Researcher: How does a nanobody grip a site that mixes small and flexible nonpolar side chains, exposed strand backbone and positive charges? The target is a MaoC-like domain-containing protein.

Target sequence: MIEQKVLFREEQIAAYARASGDMNPIHLDAKFAQSVGLPGLIAHGMLQMSMAAIVAAKAAGGAKRLRKLSVRFAGMVEPGDTVTFTADEVAEGKLQIKAVNQHGDVIIGKGAAEFVTGRGA

Starting nanobody: EVQLVESGGGLVQPGGSLRLSCAASGRTSNIFSMAWYRQAPGKGRELVAGIFLFGIIFYADSVKGRFTISRDNAKNTLYLQMNSLRPEDTAVYYCAAEVFEINEEGYELTKLDEYWGQGTLVTVSS

Backbone model:
């Protein structure tokens, strides 16, 4: 099992928004996010998927080995959250990906990755 | 279709520097990984450096500290800055790109295709 803890900060979410071009105010403005029913501003799903890719790459023995990455979000990530991403090899070349915040809330309950085993990656 | 065109190769003395460029054109959406490979005469193609899914960077041990990979997404261009070149770096350098399909419903990425450039020759010789 490979594990990585990530502290999500508001400034890092804003930097991702600029870099990705996803400037939806639900990621940038807490009052706007609350006005549309969210608890506050939230991290992008694709930013979180990038963290899942990092832990999957470590478990696979290198990013070049990854062939498939799939996640299903079950919760939201807010600034100040620490999320623990895990990758477990459940069969040869197959990883289970999970993510849980500092309160035990499930962020990714159903995640998977596939990678090329052996040297031929 | 994606086309990759490398440039910047040439003849350089040991200890010298070169910067390789790889311009991607065509249907460049969903290019999630770009990398430099090289092939020396009589040898197989080896991965030199890559920027993979979500910006994960790899360097072969033989080039760590000497080569720097970077990508300009606005220009769809991959770069390889090669410093402190050695005769054993002599090879044809190829740019490669991996295309992934994304499933909007569930954040699912699956590798579909791989594209290669024609290569640019780097010769490191006295």

Modeller: Every structure and outcome here is computed, with nothing measured at the bench. Numbering runs sequentially along each chain, without an antibody scheme. At the start, the binder's CDR2 loop lies against the target's helices, while CDR3 forms backbone hydrogen bonds with target R67, L69 and V71.

Researcher: What does L to I at position 109 of the binder's CDR3 do?

Modeller: Predicted affinity is lower than for the start, our baseline. Leucine rests against target M49 and hydrogen-bonds to the backbone of L69. Isoleucine branches closer to the main chain and may fit that arrangement poorly, though its pose is uncertain.

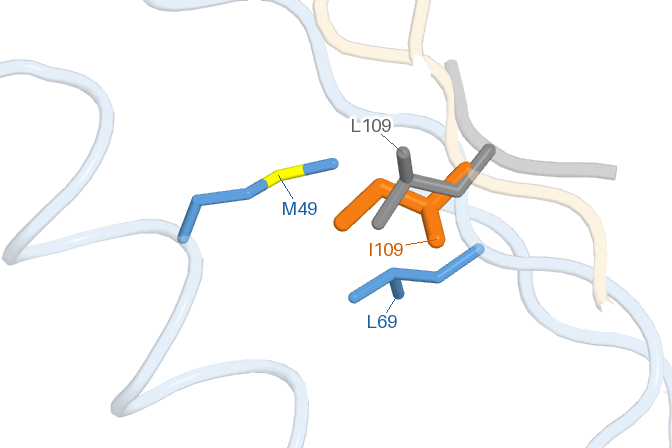
L to I at position 109, with the old side chain gray, the new one orange, and target M49 and L69 blue. The close-ups each come from a single predicted structure, whose polar contacts are dashed; the discussion ignores those that don't recur across predictions.

Researcher: And F to Q at position 54, in CDR2?

Modeller: That design is predicted to bind more weakly. The ring covers target M46, M49, S50 and A53, whereas the glutamine design cannot be placed reliably. A polar amide probably suits this largely nonpolar patch less well.

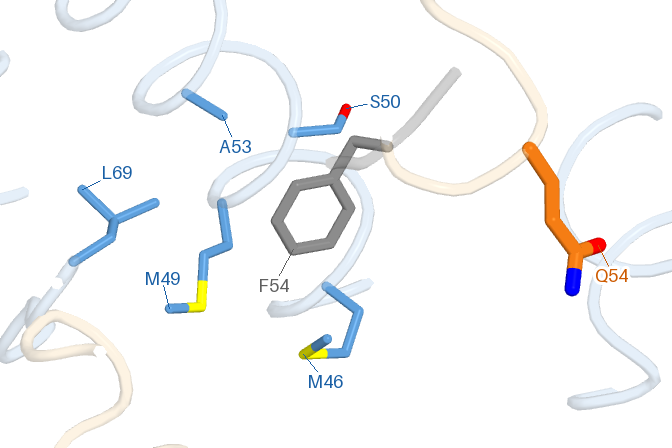
F to Q at position 54, with target M46, M49, S50 and A53.

Researcher: What about Y to W at position 107, in CDR3?

Modeller: It comes out behind in the prediction. Tyrosine touches target G45, M46, M49, V71 and F73, bridging helix and strand. Tryptophan may be too bulky there, but no dependable pose confirms this.

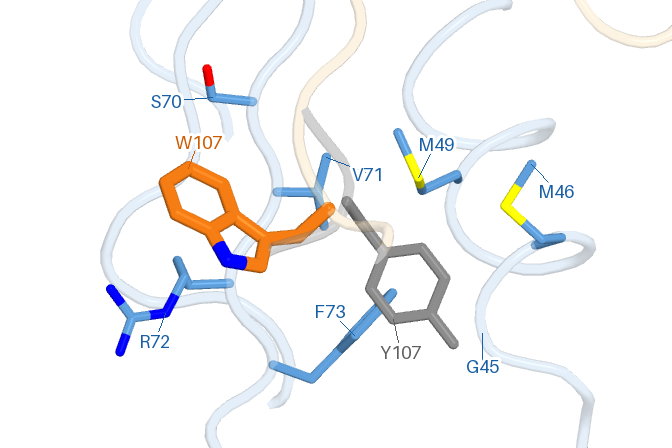
Y to W at position 107, with target G45, M46, M49, V71 and F73.

Researcher: How does I to L at position 102, also in CDR3, fare?

Modeller: Predicted affinity is higher, and this becomes the baseline. Neither residue touches the target consistently. Elsewhere, binder Y107 gains target R72 while losing G45, M46 and M49, and binder T110 gains target K68. Moving the side chain's branch may let the loop settle differently.

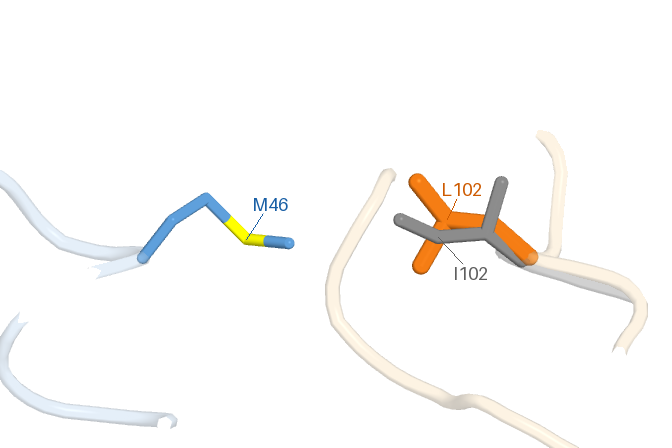
I to L at position 102, with target M46.

Researcher: With L102 kept, what follows from L to G at position 109?

Modeller: The design falls far behind in the prediction. Leucine's contact with target M49 gives way to an uncertain pose. Glycine can still form backbone hydrogen bonds, but it offers no side chain and may loosen the segment paired with target L69.

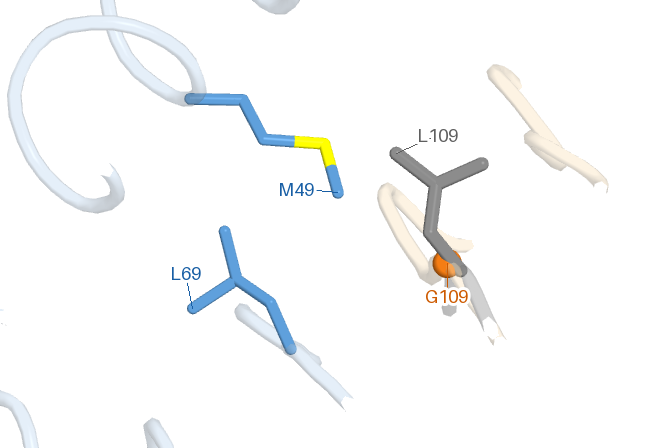
L to G at position 109, with target M49 and L69.

Researcher: And E to Q at position 98, in CDR3?

Modeller: Predicted affinity is much lower. Glutamate only grazes target K64, and the glutamine design has no reliable placement. Losing a negative charge near a lysine could matter, but so faint a contact hardly explains the size of the drop.

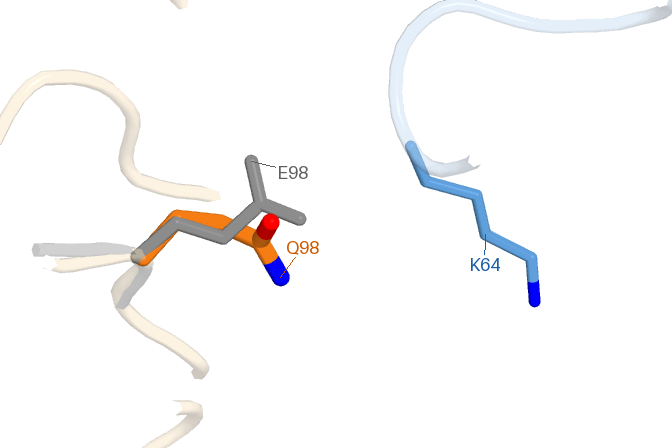
E to Q at position 98, with target K64.

Researcher: What does F to S at position 54 give?

Modeller: It is predicted to bind far more weakly. Small, polar serine presumably cannot replace the ring against target M46, M49, S50 and A53, and the complex is left poorly defined.

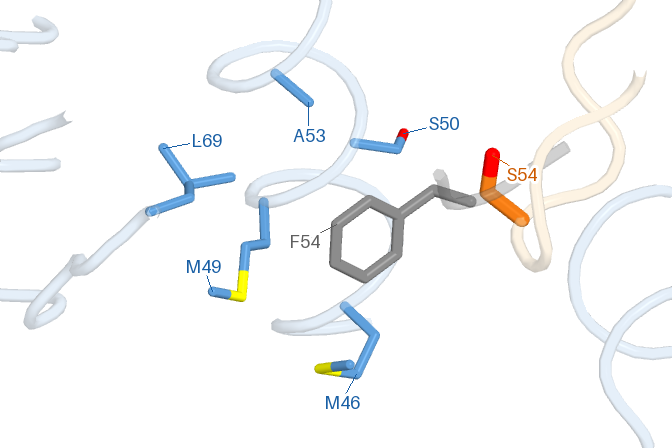
F to S at position 54, with target M46, M49, S50 and A53.

Researcher: Next door in CDR2, what about L to N at position 53?

Modeller: This comes out far behind in the prediction. Leucine meets target L66 in a hydrophobic pairing. Asparagine is similar in size, so its polarity is the likelier cause, although its own contacts cannot be assigned.

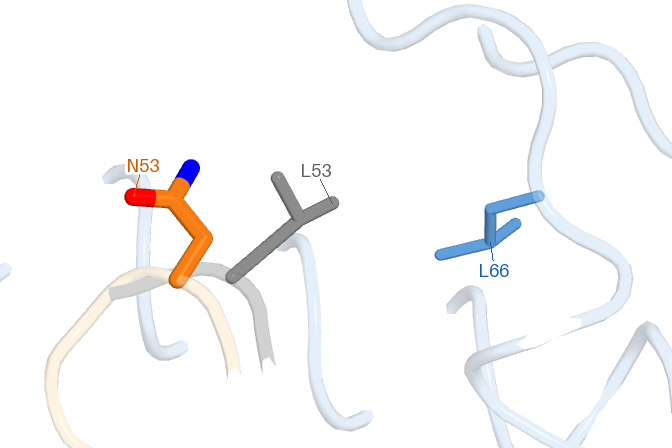
L to N at position 53, with target L66.

Researcher: What happens with F to W at position 100, in CDR3?

Modeller: It is predicted to bind much more tightly, so W100 joins L102 in the baseline. Phenylalanine merely brushes target L66 and R67, while tryptophan sits against both. The larger ring plausibly reaches the leucine and the arginine's long side chain better, outweighing a lost contact between binder T110 and target K68.

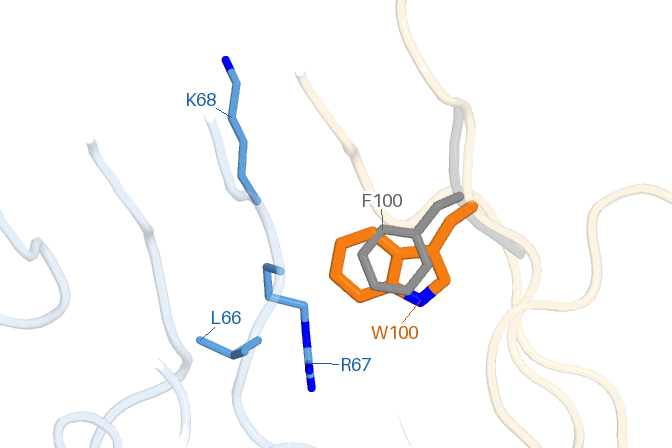
F to W at position 100, with target L66, R67 and K68.

Researcher: On this baseline, how does F to S at position 54 do?

Modeller: Predicted affinity is again much lower. The ring's packing around target M46 and M49 is replaced by no trustworthy pose, suggesting that binder W100 cannot compensate for its loss.

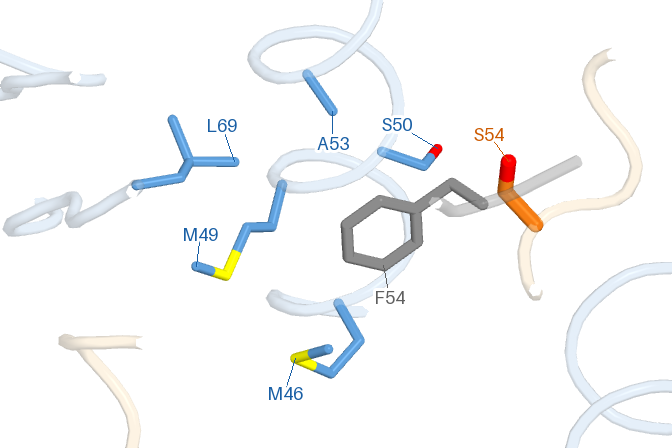
F to S at position 54, with target M46, M49, S50 and A53.

Researcher: And W to Y at position 100?

Modeller: The prediction puts it far behind the baseline. Tryptophan covers target L66 and R67, but the tyrosine design finds no clear position. Since phenylalanine also trails, a single ring seems insufficient here.

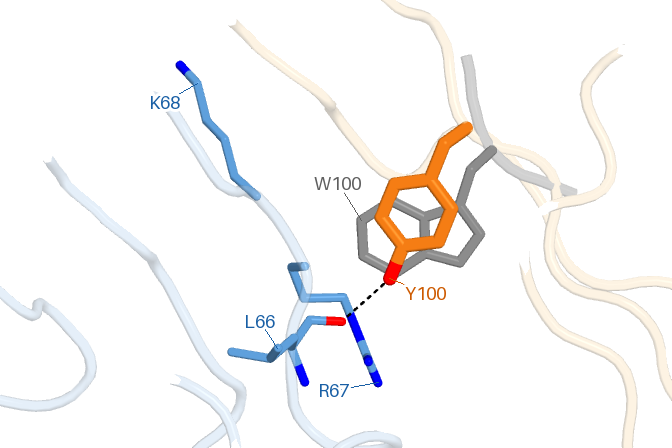
W to Y at position 100, with target L66, R67 and K68.

Researcher: What about E to P at position 104, in CDR3?

Modeller: Predicted affinity is about unchanged, and the baseline keeps glutamate. Neither residue makes lasting contact with the target, which may be why both the lost charge and the stiffer backbone are tolerated.

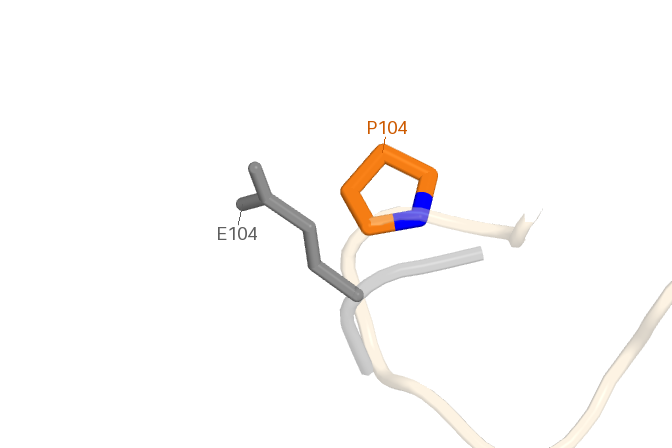
E to P at position 104, with no target residue near enough to draw.

Researcher: How does F to Y at position 54 compare?

Modeller: It is predicted to bind much more weakly. Tyrosine retains target M46, M49 and S50 but loses A53, while binder W100 picks up target K68. The hydroxyl may be hard to bury. Together with glutamine and serine, this suggests a patch that disfavors polar groups.

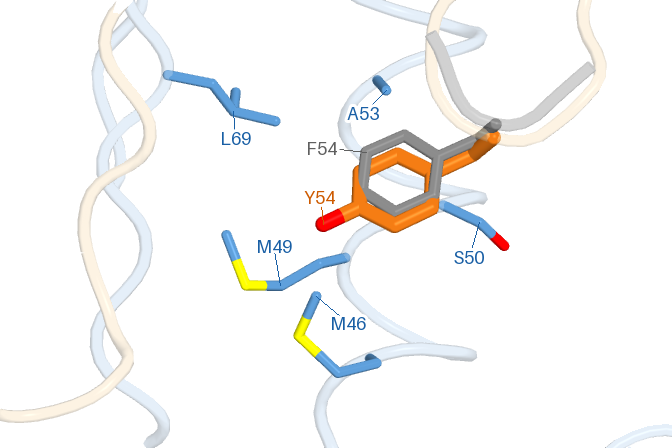
F to Y at position 54, with target M46, M49, S50 and A53.

Researcher: And Y to G at position 107?

Modeller: Predicted affinity is lower. In this baseline, tyrosine touches target G45, M46 and M49 once more, along with V71 and F73. Glycine preserves only the backbone hydrogen bond to V71, so the ring appears to add something beyond strand pairing.

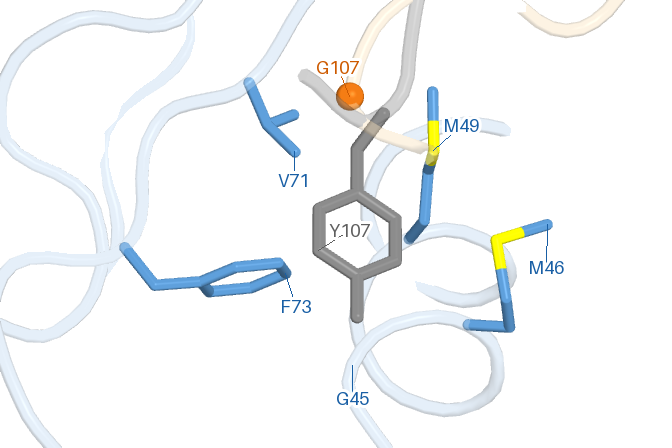
Y to G at position 107, with target G45, M46, M49, V71 and F73.

Researcher: What does I to F at position 56, in CDR2, do?

Modeller: That design lands far behind in the prediction. Isoleucine nestles among target A53, I54 and A63, whereas phenylalanine keeps only I54. Both are hydrophobic, so shape is the probable problem.

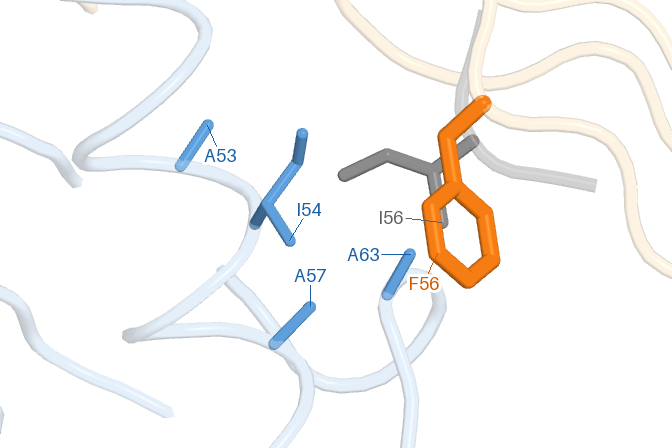
I to F at position 56, with target A53, I54, A57 and A63.

Researcher: What about G to T at position 106, in CDR3?

Modeller: It comes out ahead in the prediction and becomes the baseline. Both residues only skim target V71. Binder E108 loses its packing against target K68 and S70, as does binder L109 against target M49, so the contacts do not explain the gain. Threonine might restrain the loop beside the paired strand.

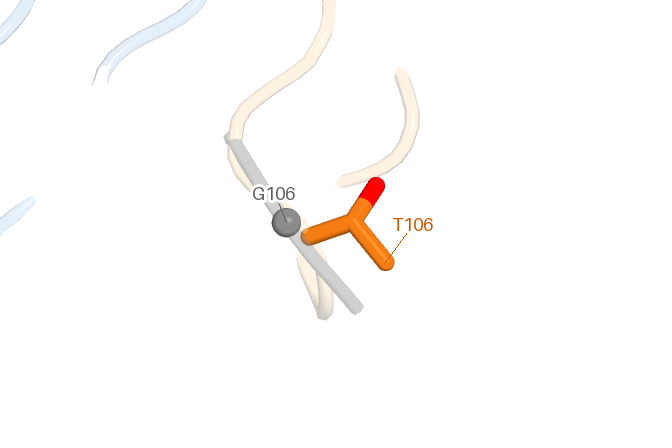
G to T at position 106, with no target residue near enough to draw.

Researcher: Which design is best overall?

Modeller: The one combining I to L at position 102, F to W at position 100 and G to T at position 106. Its predicted affinity is far higher than the start's. In its confidently modelled interface, binder L102 touches target M46, and binder Y37, L47 and F52 gather around target K64.

Its sequence is: EVQLVESGGGLVQPGGSLRLSCAASGRTSNIFSMAWYRQAPGKGRELVAGIFLFGIIFYADSVKGRFTISRDNAKNTLYLQMNSLRPEDTAVYYCAAEVWELNEETYELTKLDEYWGQGTLVTVSS

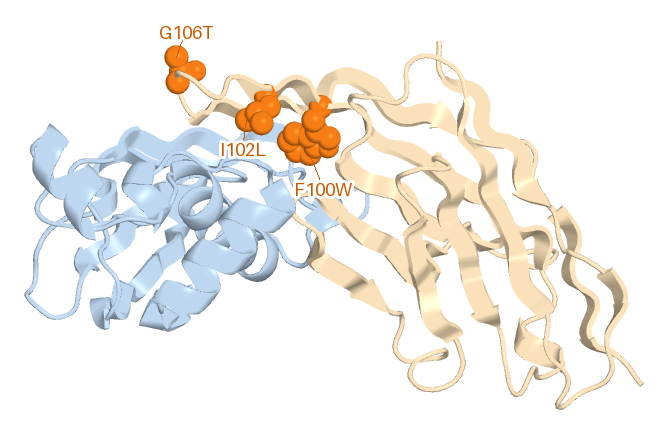
The whole complex, with the target pale blue, the binder pale orange and side chains that differ from the start as orange spheres.

Researcher: So what does this target want from a binder?

Modeller: The predictions favor closely fitted nonpolar side chains alongside backbone pairing. In CDR2, that means phenylalanine at 54 against the target's methionines, isoleucine at 56 among its alanines, and leucine at 53 beside target L66. In CDR3, they favor tryptophan at 100 over target L66 and R67, tyrosine at 107 and leucine at 109, with the backbones of binder 107, 109 and 111 bonded to the target strand. Glutamate at 98, leucine at 102 and threonine at 106 are preferred despite little direct contact, while 104 tolerates proline.

They disfavor polar groups at 53 and 54, neutral glutamine at 98, a smaller ring at 100, extra bulk at 56 or 107, isoleucine at 109, and glycine at 107 or 109.